An arginine juts from a helix of the target, a terminase, amid aromatic and aliphatic side chains, and in the starting model it meets two acidic residues of a nanobody binder. Every structure and binding effect described here is computed, not measured.

Target sequence: MAKKKIPTVDTIKKRTIEDMESLGVYKKEYRDLIDIYADTYYSYLTAQKEFEEGGRQFETMTAAGNPKKSGIVDSIEKLRKDIIAYSDRLCLSPKSLETVTAEKQNKSTLASVLSKLE

Starting nanobody: EVQLLESGGGEVQPGGSLRLSCAASGSIGQVLEQSWYRQAPGKQREWVSTIGDLGGTQYAESVKGRFTISRDNAKNTLYLQMSSLRAEDTAVYYCARLYTSEDYGYSLLSYWGQGTLVTVKP

That arginine is the target's Arg80. Numbering is sequential along each chain and follows no antibody scheme. All swaps are in the binder, and each mutant is made from and compared with the incumbent, the best design so far.

## Mutant 1

Does Ser107→Ile in CDR3 gain or lose affinity?

Prediction: It gains affinity and becomes the incumbent. Serine hydrogen-bonds to target Asp19 and rests against Lys95, whereas isoleucine packs against Asp19 and Leu92. The added nonpolar contact probably outweighs the lost hydrogen bond.

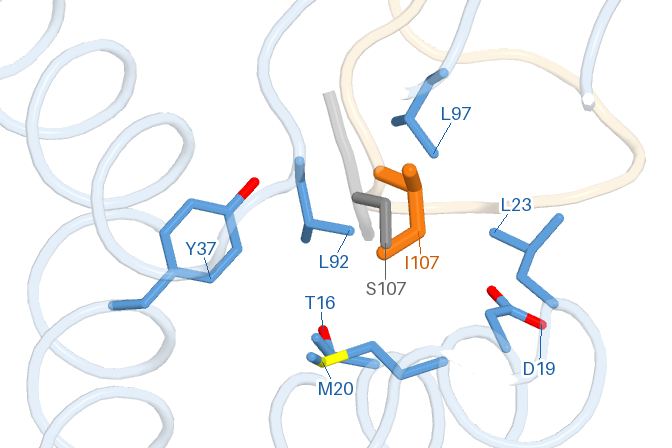
Ser107→Ile near target Asp19 and Leu92, with the old side chain gray, the new one orange and target residues blue. Throughout, dashed lines are the polar contacts of just the one model drawn; the text follows the consensus of the predictions, so the two can differ.

## Mutant 2

Is Leu32→Tyr/Leu54→Tyr a stronger binder, a weaker one, or no different?

Prediction: A far weaker binder. In the incumbent, CDR1's Leu32 lies against target Arg80, and CDR2's Leu54 nestles among target Phe51, Val73 and Ile76. The mutant cannot be placed reliably, so crowding by the larger rings is only a guess.

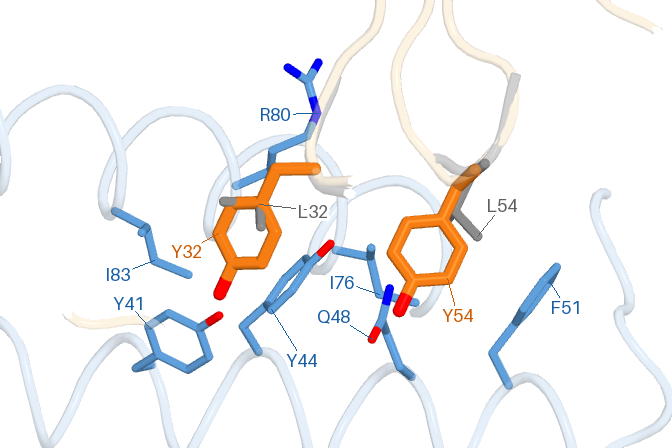
Leu32→Tyr/Leu54→Tyr laid onto the earlier pose, near target Tyr44, Phe51, Ile76 and Arg80.

## Mutant 3

Does Tyr104→Trp/Ser110→Gly retain, exceed or fall short of the incumbent's binding?

Prediction: It falls far short. In CDR3, Tyr104 contacts target Asp19 and Leu23, while Ser110 meets target Pro94. No dependable pose emerges after the swaps. The bulkier ring or a loop loosened by glycine could be responsible.

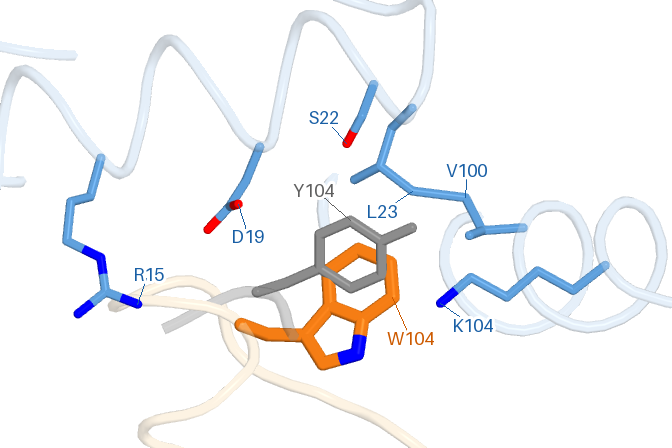
Tyr104→Trp near target Arg15, Asp19 and Leu23.

## Mutant 4

Does Ile28→Ser/Gly56→Ser gain or lose affinity?

Prediction: It gains, and both swaps carry forward. Position 28 in CDR1 makes no lasting contact either way. In CDR2, Gly56 grazes target Glu77, and serine grazes Arg80 as well. Binder Glu33 also gains packing against that arginine, but these small changes do not clearly explain the gain.

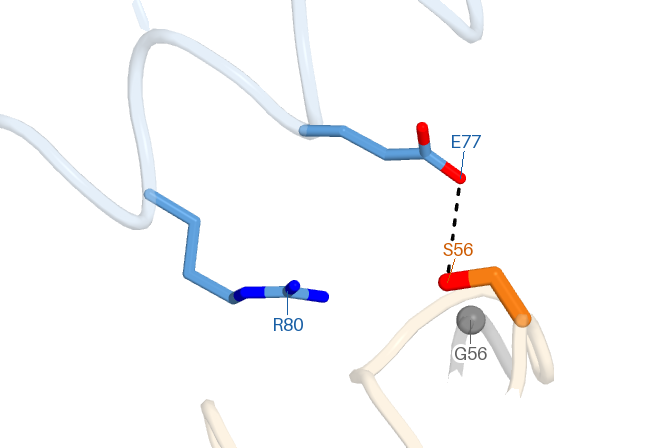
Gly56→Ser beside target Glu77 and Arg80.

## Mutant 5

Where does Thr100→Ala belong: stronger binder, weaker binder or no change?

Prediction: Weaker binder. This CDR3 threonine packs against target Tyr41, which alanine scarcely reaches. The pose shifts, and hydrogen bonds to target Gln48 and Arg15 disappear, so the cost may lie partly beyond the swapped residue.

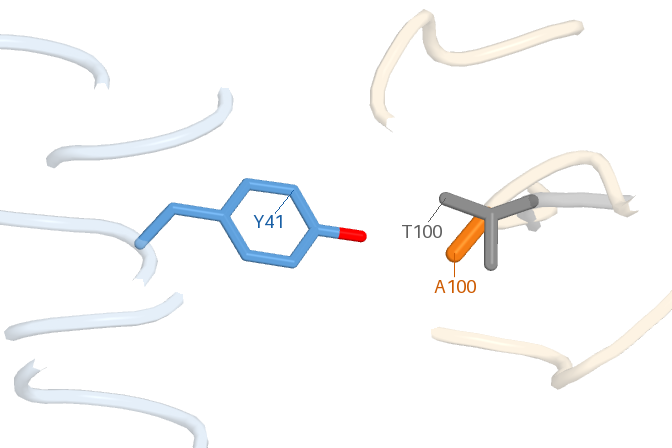
Thr100→Ala beside target Tyr41.

## Mutant 6

Does Tyr104→Asn/Ser110→Asn match, exceed or fall short of the incumbent?

Prediction: It falls short. Position 104 trades packing against target Leu23 for glancing contact with Arg15 and Asp19, and position 110 nearly lets go of target Pro94. The shifted pose gains a hydrogen bond to target Tyr41 but loses others to Gln48 and Arg15. Neither swap can be blamed alone.

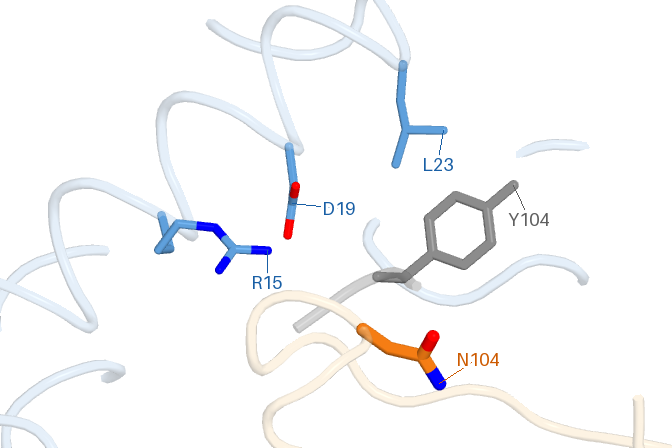
Tyr104→Asn near target Arg15, Asp19 and Leu23.

## Mutant 7

Does Gln30→Ile/Thr100→Ala gain or lose affinity?

Prediction: Neither; affinity is about the same, and the incumbent stays. Position 30 in CDR1 exchanges a hydrogen bond to target Gln48 for packing against target Tyr44, while Ala100 again only brushes target Tyr41. Since the alanine alone is unfavorable, isoleucine appears to compensate, plausibly by covering the aromatic ring.

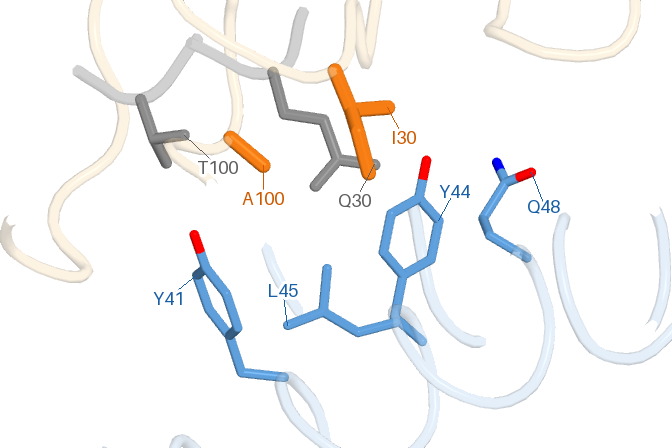
Gln30→Ile/Thr100→Ala near target Tyr41, Tyr44 and Gln48.

## Mutant 8

Is Gln30→Val/Leu32→Tyr/Leu98→Trp/Thr100→Trp stronger, weaker or unchanged?

Prediction: Far weaker. The original residues engage target Gln48, Arg80, Ile84 and Tyr41, respectively. The mutant adopts a different pose, in which Val30 and Trp98 have no stable partners, Tyr32 skims target Lys4 and Glu52, and Trp100 hardly meets target Tyr41. Three large aromatics may be more than this surface accommodates.

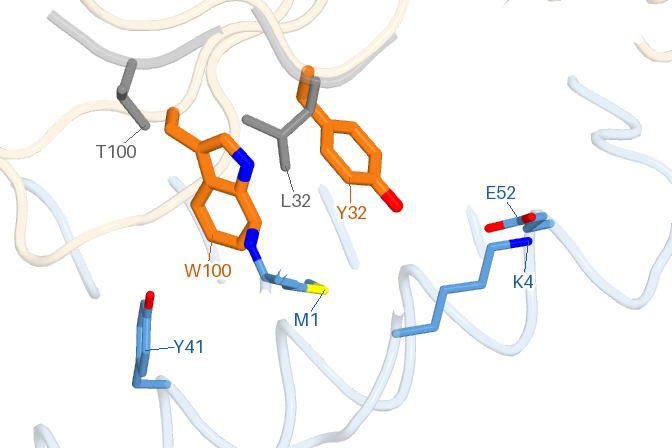
Leu32→Tyr/Thr100→Trp near target Lys4, Tyr41 and Glu52, with the old binder laid onto the new pose.

## Mutant 9

Does Ser28→Ile/Gln30→Ile/Gln58→Glu/Thr100→Ala retain, exceed or fall short of the incumbent's binding?

Prediction: It exceeds it, and all four swaps are kept. In a shifted pose, position 30 again trades target Gln48 for Tyr44, and Ala100 preserves the packing against target Tyr41. In CDR2, Gln58 only grazes target Lys81, but glutamate forms a salt bridge with it. That charge pair may explain the advantage over mutant 7, although the restored Ile28, still without a steady contact, could contribute indirectly.

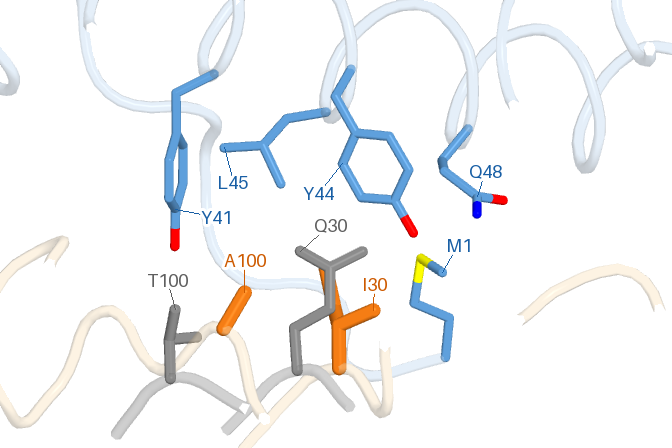
Gln30→Ile/Thr100→Ala beside target Tyr41, Tyr44, Leu45 and Gln48.

## Mutant 10

Does Asp53→Asn/Tyr106→Val gain or lose affinity?

Prediction: It loses a great deal. CDR2's Asp53 hydrogen-bonds to target Tyr44 and Gln48 and forms a salt bridge with Arg80, whereas neutral asparagine merely brushes them. In CDR3, valine gives up tyrosine's reach to target Pro7 and Ile12, though it adds contacts including Thr16 and Leu92. The missing charge is a likely cause, but it is not isolated here.

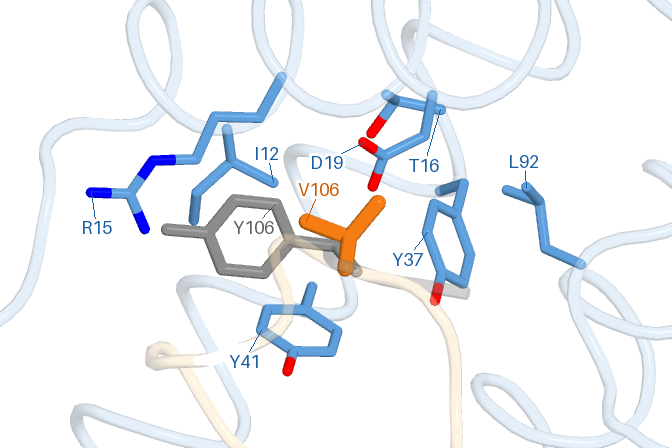
Tyr106→Val among target Ile12, Arg15, Tyr37 and Tyr41.

## Mutant 11

Where does Ile30→Tyr/Gly52→Asp/Asp53→Gly/Leu109→Ile belong: stronger, weaker or no change?

Prediction: Far weaker. Tyr30 extends its packing from target Tyr44 to Leu45 and Gln48, and Asp52 takes up a salt bridge with target Arg80. However, Gly53 lacks aspartate's hydrogen bonds, position 109 leaves target Leu97 and Val100, and the shifted pose loses the bridge to target Lys81. In this combination, a neighboring acid seems unable to stand in for Asp53.

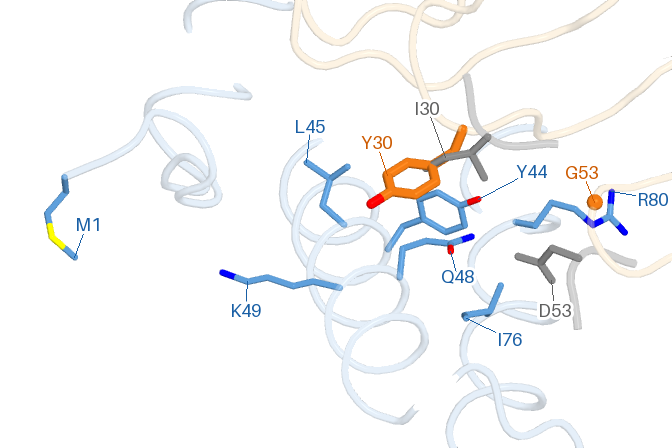
Ile30→Tyr/Asp53→Gly near target Tyr44, Leu45, Gln48 and Arg80.

## Mutant 12

Does Tyr106→Leu/Ser110→Asp match, exceed or fall short of the incumbent?

Prediction: It falls short. Leu106 keeps contact with target Ile12 and Tyr41 and the backbone hydrogen bond to Tyr37, but loses Pro7 and Arg15. Asp110 stays against target Pro94 without serine's backbone bond to Lys95. Either loss could matter.

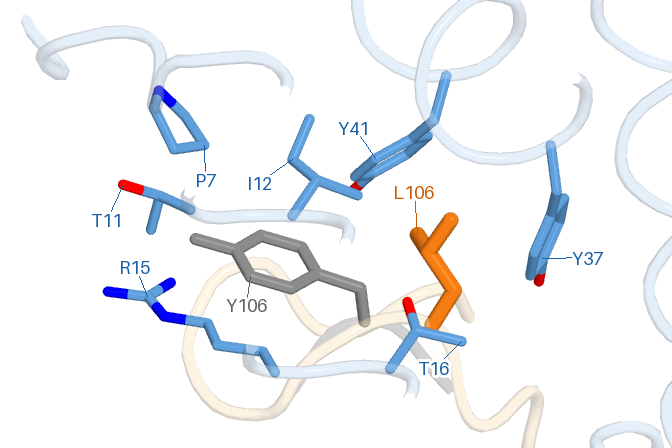
Tyr106→Leu among target Pro7, Ile12, Arg15 and Tyr41.

## Mutant 13

Does Asp53→Leu gain or lose affinity?

Prediction: It loses heavily. Leucine can form neither the hydrogen bonds to target Tyr44 and Gln48 nor the salt bridge with Arg80, and it only skims these residues as the pose shifts. This lone swap supports the inference that the site needs a compact, charged hydrogen-bond acceptor.

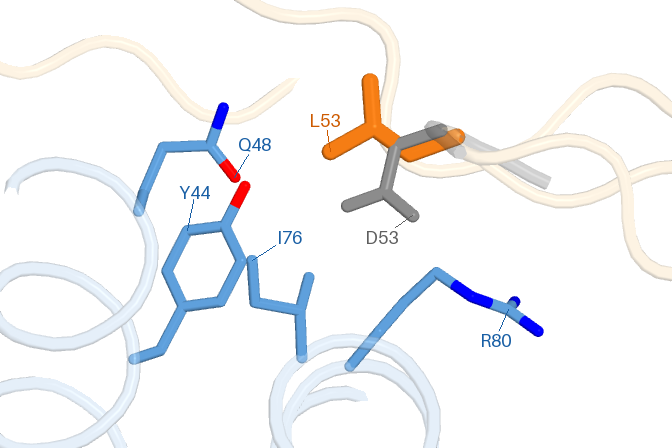
Asp53→Leu near target Tyr44, Gln48 and Arg80.

## Mutant 14

Is Leu54→Tyr a stronger binder, a weaker one, or no different?

Prediction: A weaker binder. Tyrosine still meets target Phe51 and Ile76 and adds Glu77 and a hydrogen bond to Gln48, but it leaves Val73. Binder Asp53 also loses its salt bridge with target Arg80, suggesting that the larger ring disturbs its neighbor.

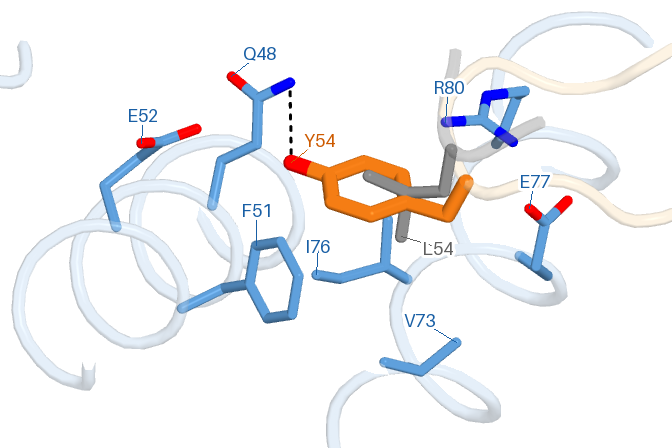
Leu54→Tyr among target Gln48, Phe51, Val73 and Ile76.

## Mutant 15

Does Leu54→Asn retain, exceed or fall short of the incumbent's binding?

Prediction: It falls far short. There is no trustworthy pose from which to read new contacts. Asparagine is close to leucine in size, so its polar amide is probably what clashes with the oily character of target Phe51, Val73 and Ile76.

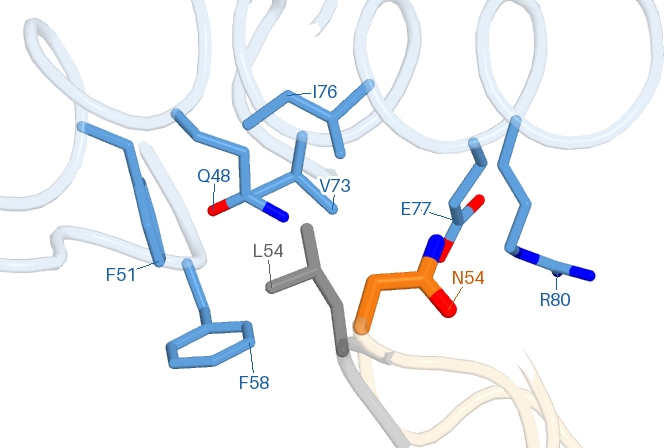
Leu54→Asn laid onto the earlier pose, near target Phe51, Val73 and Ile76.

## Mutant 16

Does Leu98→Ile/Glu102→Pro in CDR3 gain or lose affinity?

Prediction: It gains and becomes the incumbent. Position 98 keeps target Ile84 but releases Pro94, and binder Leu32 now also packs against that isoleucine. Position 102 exchanges faint contact with target Lys4 and Leu45 for equally faint contact with Tyr41. Proline may stiffen the loop, but the contacts do not settle which swap helps.

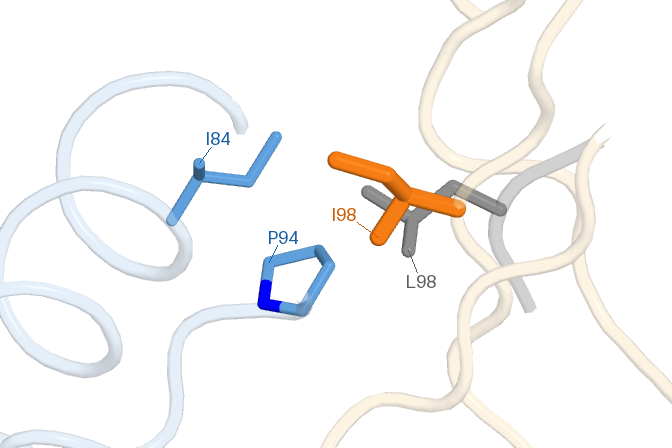
Leu98→Ile beside target Ile84 and Pro94.

## What the target wants

Mutant 16 is the best design overall and is predicted to bind far better than the start. It carries Gln30→Ile/Gly56→Ser/Gln58→Glu/Leu98→Ile/Thr100→Ala/Glu102→Pro/Ser107→Ile.

Final sequence: EVQLLESGGGEVQPGGSLRLSCAASGSIGIVLEQSWYRQAPGKQREWVSTIGDLGSTEYAESVKGRFTISRDNAKNTLYLQMSSLRAEDTAVYYCARIYASPDYGYILLSYWGQGTLVTVKP

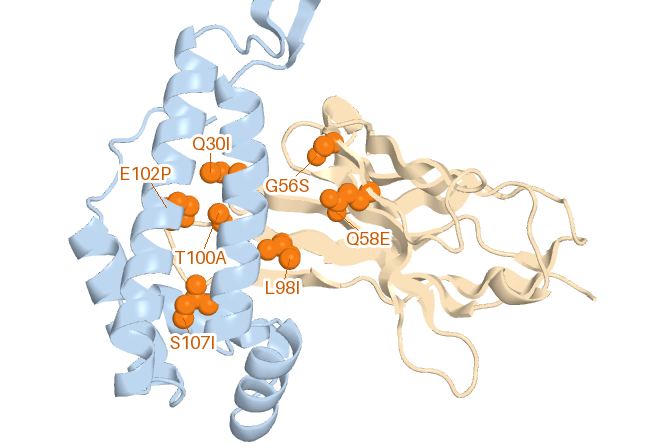
The final complex, with the target pale blue, the binder pale orange and side chains that differ from the start as orange spheres.

The predictions favor well-placed acids facing the target's basic residues. Binder Asp53 has the clearest support, linking target Arg80, Tyr44 and Gln48. Binder Glu33, never swapped, shares that arginine, and Glu58 pairs with target Lys81.

Around these charges, they favor medium-sized aliphatic side chains: Leu54 against target Phe51, Val73 and Ile76, Ile107 against target Leu92, and Ile30 against target Tyr44. Binder Leu32, Ile98 and the untested Leu108 gather around target Ile84. Tyr106 appears to suit the broad patch formed by target Pro7, Ile12, Arg15 and Tyr41, though it is only ever replaced alongside another swap.

The predictions argue against removing the acid at binder position 53, putting a polar or bulky residue at 54, or introducing Ala100 alone. Combinations that place tyrosine at binder position 32, or replace Tyr104 or Ser110, also fare poorly, although their individual costs remain unresolved.